# Mutating a minibinder against a Hyphomicrobiales response regulator

The target was a response regulator from Hyphomicrobiales.

Target sequence: MTQSVPLLVVEDEALLLLDVQDGLEGAGYAVLGAASGREALALMDIHLDSIRALVTDIDIGSDSITGWDLAQRAREAKPHLPVIYMTGASADQWTSRGVPHSVLLHKPFASAQLITAVSQLLNSSTDIAAGPGTE

Starting minibinder sequence: QPELEFFPYEEDGRPYLRVRLGDRPVVFRFSPENPGVFERIVFVLRNPERDPRLYRRFVELVEALL

Here is the predicted structure of the unmutated complex.
């Protein structure tokens, strides 16, 4: 029997990842968690056809792999994959670097904000909230 | 199952949580960007029967770091 199609959540701060994963699973979503960009790429290589959305921090540890890179890679394979970015910094780069029809959440955010963003993107997949641009 | 010991504290305005599972300590540093995460984790550690799923996830995280 096939498991529920998961969200991929990428966050290098372990307790924030745990909290995000717990909130989304409490709302009924299956979740694959990644604590690094490298782990996220490995999970994408295995599971990308099987994920419903990417929820990613923009800055993932100290390496060169960013949430921008992850989203672009995911959209090359699944051009309409819902993407939610999480950031503690200003939104200035999201306008130019965010994939089309993505959502940006500024830290700190309530779990309900994330759950709502996911629900809206998944349930209205062709009517995506405004992002940096439409392609 | 092993008793989890924990001690929340603050240093330079940033919350920390020292945790010991068995004989090996782990220290978590919390982001000032997400203050509710610290409060929620400490609440669950003090009241594990109130949210046993999150408690188990936290224990599993500690075990993975050891």
């Amino acid at each position: 029997m096939t498991q529920s199609v998961p969200l991929l959540v990428v966050e290098d701060e372990a307790l924030l990842l745990l909290d995000v994963q717990d909130g989304l699973e409490g709302a009924g979503y299956a979740v694959l968690g990644a604590a690094s960009g490298r782990e996220a790429l490995a999970l994408m290589d295995i599971h990308l056809d099987s994920i419903r959305a990417l929820v990613t921090d923009i800055d993932i540890g100290s390496d060169s792999i960013t949430g921008w890179d992850l989203a672009q890679r995911a959209r090359e394979a699944k051009p309409h994959l819902p993407v939610i970015y999480m950031t503690g910094a200003s939104a200035d780069q999201w306008t130019s670097r965010g994939v089309p029809h993505s959502v940006l959440l500024h830290k700190p955010f309530a779990s309900a904000q994330l759950i709502t963003a996911v629900s809206q993107l998944l349930n209205s997949s062709t009517d995506i909230a405004a992002g940096p641009g439409t392609e | 199952q092993p008793e989890l010991e924990f001690f929340p504290y603050e240093e330079d305005g940033r919350p920390y949580l020292r945790v010991r599972l068995g004989d090996r300590p782990v220290v978590f540093r919390f982001s000032p960007e997400n203050p509710g995460v610290f409060e929620r984790i400490v609440f669950v550690l003090r009241n594990p029967e109130r949210d046993p799923r999150l408690y188990r996830r936290f224990v599993e995280l500690v075990e993975a770091l050891l």

All structures here were computer models, and every effect on binding was predicted from them rather than measured.

## Round 1

The first variant carried two binder mutations, serine in place of Asn34 in a loop and phenylalanine in place of Leu61 in helix 2. It was predicted to bind worse than the starting design. Neither protein could be placed reliably on the target, so contacts could not explain the difference. The starting design remained the template, the best design so far and the basis for the next mutation.

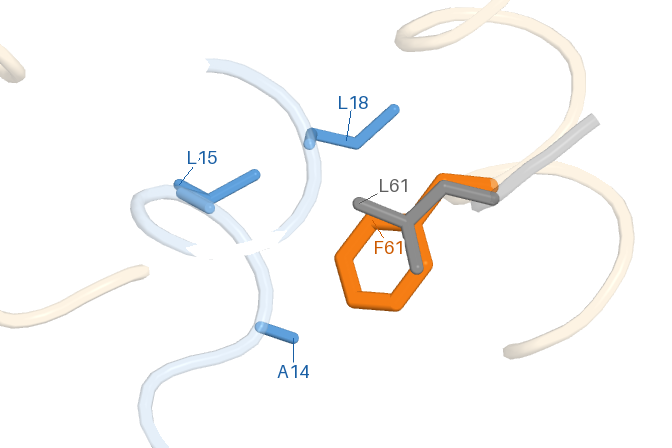
Phenylalanine in place of binder Leu61, with the old side chain in gray, the new one in orange, and target Ala14, Leu15 and Leu18 in blue. Each close-up shows one of several predicted models, with close polar atoms joined by dashes; some don't hold up in repeat predictions, and the text doesn't count them.

## Round 2

With histidine in place of Phe38, in the binder's helix 1, predicted affinity rose. The binder now took up a definite position on the target, although His38 itself made no consistent contact there. The more polar ring may have acted indirectly, through the way the helix sat in the binder. This variant became the template.

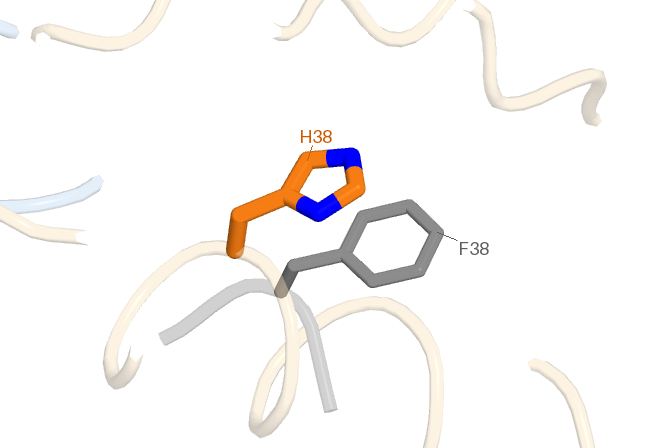
Histidine in place of binder Phe38, with no target residue near enough to be drawn.

## Round 3

Serine in place of Asn34, now on its own, lowered predicted affinity. In the template, this loop asparagine rested against target Lys107, whereas the serine variant had no dependable binding position. Serine is shorter and lacks the amide group, so it may have fallen short of the lysine or supported the loop less well. The template kept Asn34.

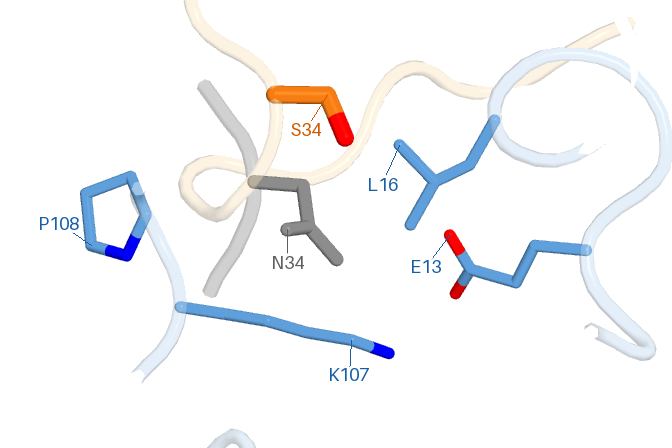
Serine in place of binder Asn34, shown with target Glu13, Leu16, Lys107 and Pro108.

## Round 4

A binder with leucine in place of Arg53, in helix 2, was predicted to bind worse. The positively charged arginine had formed a salt bridge with target Asp22, which uncharged leucine cannot do. Losing that attraction was the likely cause, though the variant's placement was too uncertain to confirm it. Arg53 stayed.

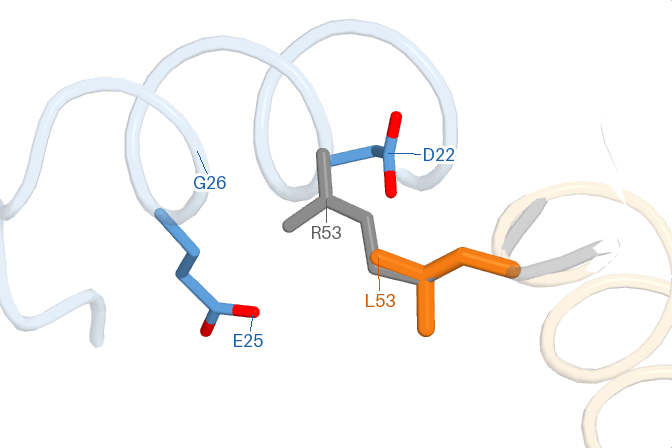
Leucine in place of binder Arg53, overlaid on the template's pose, with target Asp22, Glu25 and Gly26.

## Round 5

Asparagine went in place of Leu61 in helix 2, and predicted affinity fell sharply. The leucine had lain against target Ala14 and Leu18, both nonpolar, and without it no clear binding arrangement emerged. Asparagine is close to leucine in size, but its amide needs hydrogen-bond partners that those side chains cannot offer. Polarity was therefore the probable problem, and the mutation was dropped.

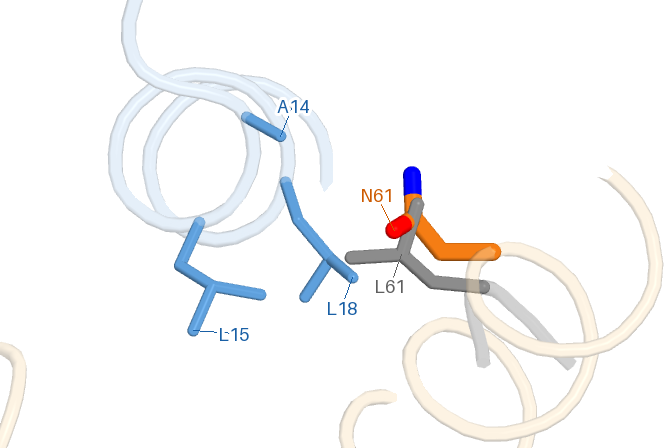
Asparagine in place of binder Leu61, beside target Ala14, Leu15 and Leu18.

## Round 6

This round combined glutamine in place of Leu17, in strand 2, with methionine in place of Leu54, in helix 2. The variant was predicted to bind far worse. Binder Leu17 had only grazed target Leu15, while binder Leu54 had sat against target Leu18 and Asp22. The new complex could not be modelled with confidence. Glutamine added polarity and methionine added flexibility, and either could have disturbed the packing. Neither was kept.

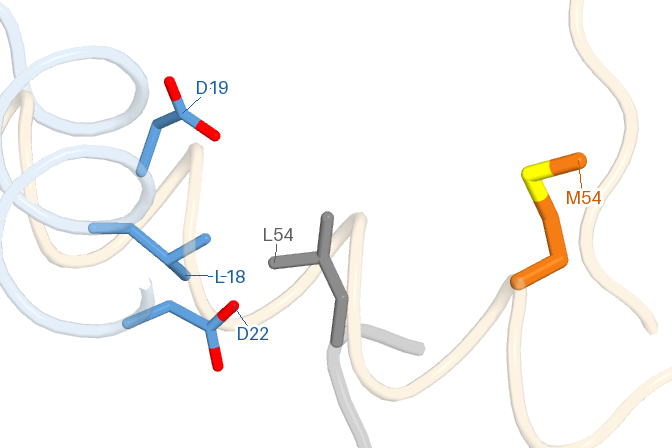
Methionine in place of binder Leu54, overlaid on the template's pose, with target Leu18, Asp19 and Asp22.

## Round 7

With threonine in place of Phe28 in strand 3 and asparagine in place of Phe58 in helix 2, predicted affinity fell steeply. Both rings had pressed on target Leu15, and the variant found no settled position. Smaller, polar side chains presumably covered that leucine poorly, although the share of each mutation was unknown. The template retained both phenylalanines.

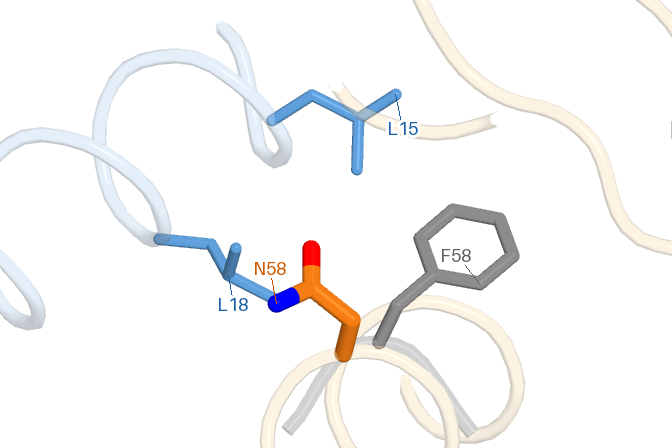
Asparagine in place of binder Phe58, superimposed on the template's pose, with target Leu15 and Leu18.

## Round 8

The variant with leucine in place of Ile41, in helix 1, was predicted to bind much worse. The isoleucine had been in contact with target Leu15, and after the swap the binder's placement became uncertain. These isomers are both hydrophobic but branch at different carbons, which suggested that shape mattered here. The template was unchanged.

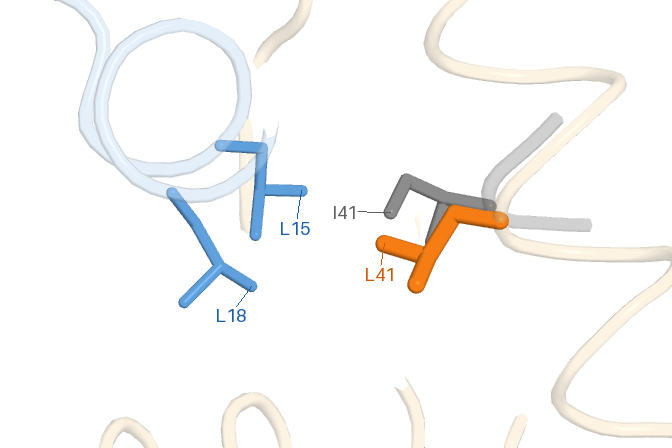
Leucine in place of binder Ile41, near target Leu15 and Leu18.

## Round 9

Phenylalanine in place of Ile41 raised predicted affinity. Where isoleucine had met only target Leu15, the larger ring also reached target Leu18 and Asp19. Elsewhere, binder Arg57 lost its packing against target Asp22, and binder Leu61 eased away from target Ala14 and Leu18.

The ring's wider coverage apparently outweighed those losses. Read alongside the leucine variant, this suggested that position 41 rewarded reach and fit more than hydrophobicity alone. The new template carried His38 and Phe41.

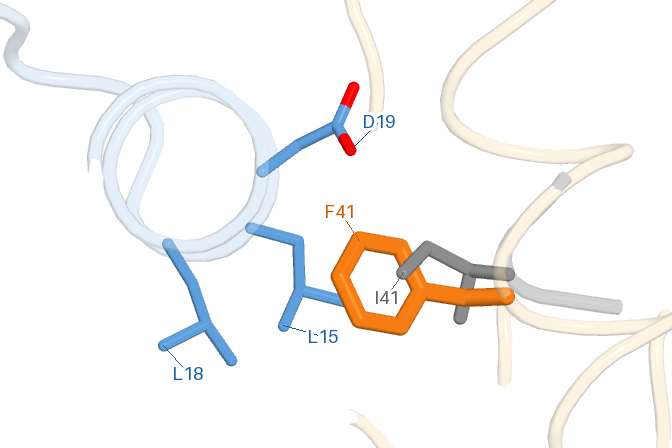
Phenylalanine in place of binder Ile41, with target Leu15, Leu18 and Asp19.

## Round 10

Alanine in place of Pro35, in helix 1, was paired with valine in place of Leu61, in helix 2, and the binder was predicted to bind better. Position 35 had no lasting target contact before or after, and valine brushed target Ala14, Leu15 and Leu18 just as leucine had. Meanwhile, binder Val37 traded its contact with target Leu15 for one with target Asp19.

Alanine may have let helix 1 settle differently, and valine, unlike the earlier asparagine, kept position 61 nonpolar. Neither could be credited alone, and both entered the template.

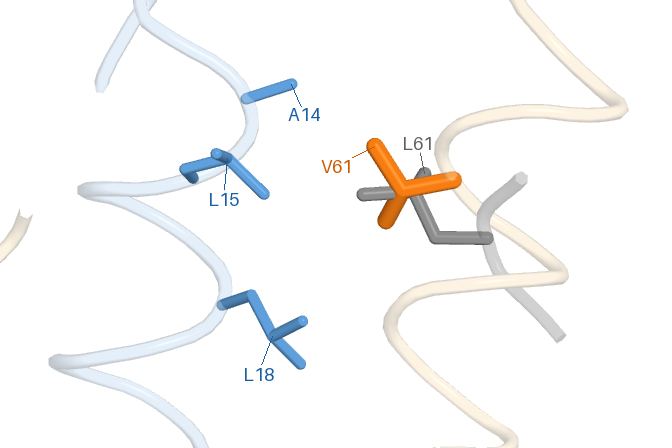
Valine in place of binder Leu61, alongside target Ala14, Leu15 and Leu18.

## Round 11

Serine in place of Asn34 was tried on the updated template, and predicted affinity fell a long way. The asparagine now made only glancing contact with target Glu13, Leu16 and Lys107, yet the serine variant lacked a well-defined position on the target. Such light contacts did not explain so large a loss, which hinted at a role in shaping the loop. Asn34 was retained.

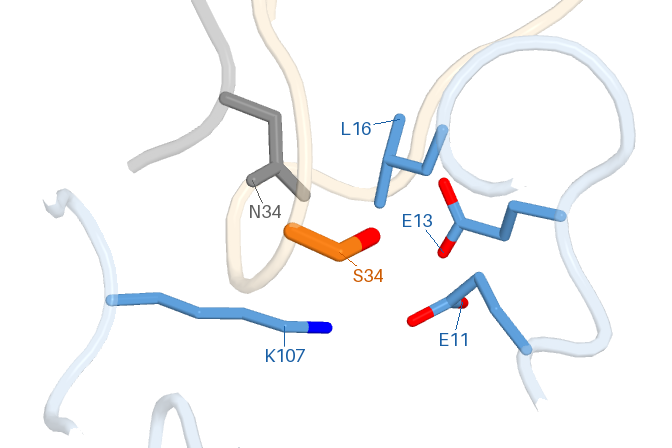
Serine in place of binder Asn34, overlaid on the template's pose, with target Glu11, Glu13, Leu16 and Lys107.

## Round 12

Proline in place of Phe30, in strand 3, gave a design predicted to bind worse. The phenylalanine had leaned on target Leu15, while proline made no regular target contact. Binder Val37 regained target Leu15, but the salt bridge between binder Arg53 and target Glu25 disappeared. Besides removing the ring, proline may have strained the strand, since it lacks the backbone hydrogen used in sheet pairing. The mutation was set aside.

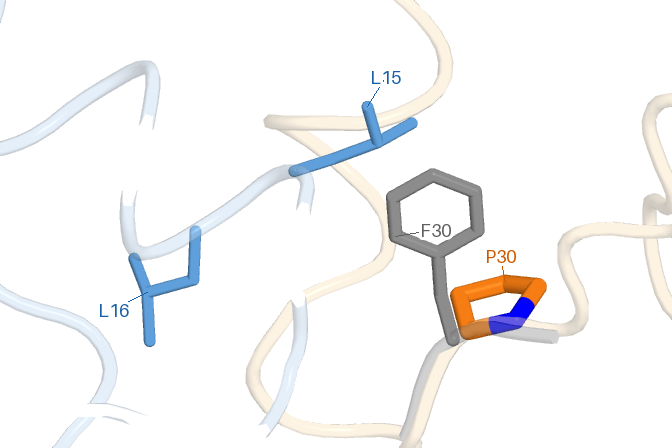
Proline in place of binder Phe30, shown with target Leu15 and Leu16.

## Round 13

Tyrosine in place of Phe6, in strand 1, came together with serine in place of Asn34. Predicted affinity fell heavily. Binder Phe6 had made no persistent target contact, and binder Asn34 had skimmed target Glu13, Leu16 and Lys107. The variant could not be positioned reliably. Serine alone had already caused a large predicted loss on this template, so little could be learned about tyrosine. Both were discarded.

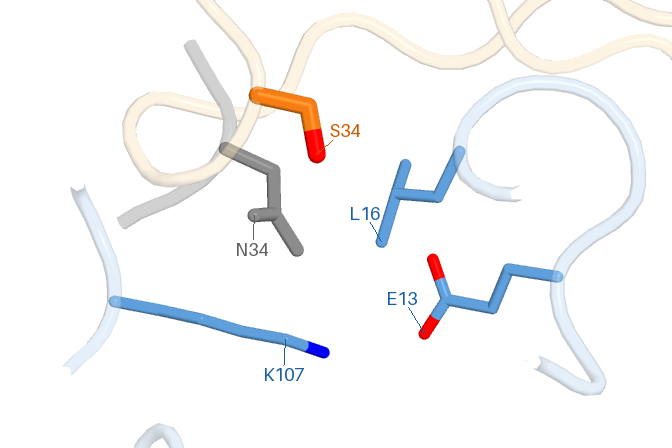
Serine in place of binder Asn34, superimposed on the template's pose, with target Glu13, Leu16 and Lys107.

## Round 14

With aspartate in place of Leu17, in strand 2, the design was predicted to bind far worse. The leucine had touched target Leu15 only lightly, but the variant had no convincing binding arrangement. A charge is costly to bury among nonpolar side chains, so aspartate may have upset the binder's own core as well as the interface. The template kept its leucine.

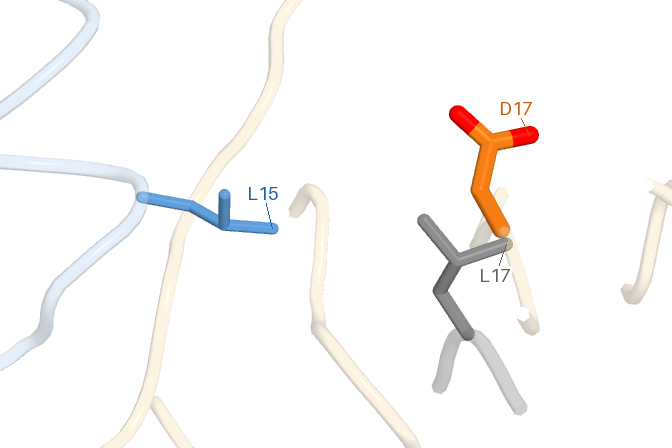
Aspartate in place of binder Leu17, overlaid on the template's pose, with target Leu15.

## Round 15

Lysine in place of Leu54, in helix 2, reduced predicted affinity. The lysine preserved leucine's packing against target Asp22 and formed salt bridges with target Asp19 and Asp22. However, it gave up the contact with target Leu18, and binder Arg40 lost its own bridge to target Asp22. The new charge seemed to compete with an existing one while sacrificing a hydrophobic contact. Leu54 remained in the template.

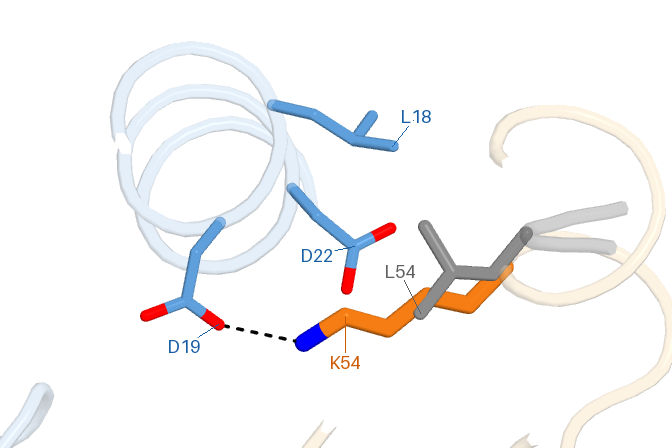
Lysine in place of binder Leu54, beside target Leu18, Asp19 and Asp22.

## Round 16

When lysine was put in place of Phe30, predicted affinity fell sharply. The ring's contact with target Leu15 vanished, and lysine found no stable partner on the target. Binder Arg53 lost its salt bridges with target Asp22 and Glu25, and binder Glu33 came near target Glu13, another negative charge. New contacts from binder Val37 to target Leu15 and from binder Phe58 to target Leu18 evidently did not compensate. As with proline, removing the ring appeared to unsettle the wider interface, and Phe30 stayed.

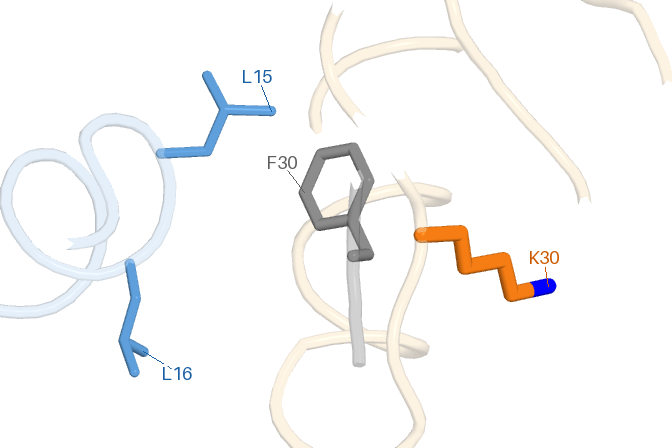
Lysine in place of binder Phe30, near target Leu15 and Leu16.

## Round 17

Arginine in place of Phe43 and alanine in place of Leu45, both in helix 1, left predicted affinity about the same. Neither position engaged the target consistently before or after, which probably explained why such substantial chemical changes were tolerated. They were not carried forward.

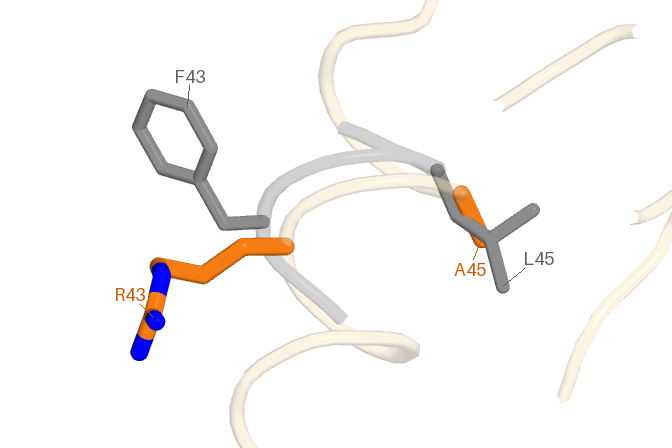
Arginine in place of binder Phe43 and alanine in place of binder Leu45, with no target residue near enough to be drawn.

## The final design and what the target favored

The best design was the template from round 10, with alanine in place of Pro35, histidine in place of Phe38, phenylalanine in place of Ile41 and valine in place of Leu61. It was predicted to bind far better than the start, and its interface was modelled with confidence.

Final minibinder sequence: QPELEFFPYEEDGRPYLRVRLGDRPVVFRFSPENAGVHERFVFVLRNPERDPRLYRRFVEVVEALL

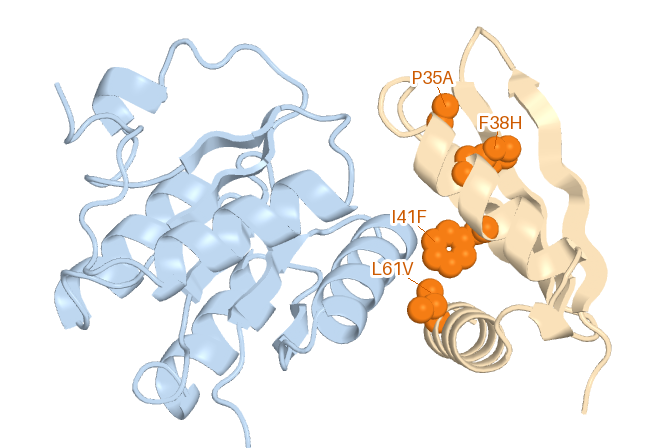
The whole final complex, with the target in pale blue, the binder in pale orange and the side chains that differ from the start as orange spheres.

The predictions favored a hydrophobic cover over target Leu15 and Leu18. Binder Phe28, Phe30, Phe41 and Phe58 gathered around the first, and binder Phe41, Leu54 and Arg57 lay against the second, while binder Val37 met target Leu16 and Asp19. At binder position 41, an aromatic ring was preferred over either branched side chain.

Beside this patch, the predictions favored positive charges facing the target's acidic residues. Binder Arg40 paired with target Asp19 and Asp22, binder Arg53 with target Asp22 and Glu25, and binder Arg57 with target Glu25. Binder positions with little or no direct contact mattered too, with a preference for asparagine at 34, histidine at 38 and nonpolar side chains at 17 and 61.

The predictions argued against removing the rings around target Leu15, shortening binder Asn34 to serine, or replacing binder Arg53 with leucine. They also disfavored polar or charged side chains in the hydrophobic cover, even one that formed new salt bridges.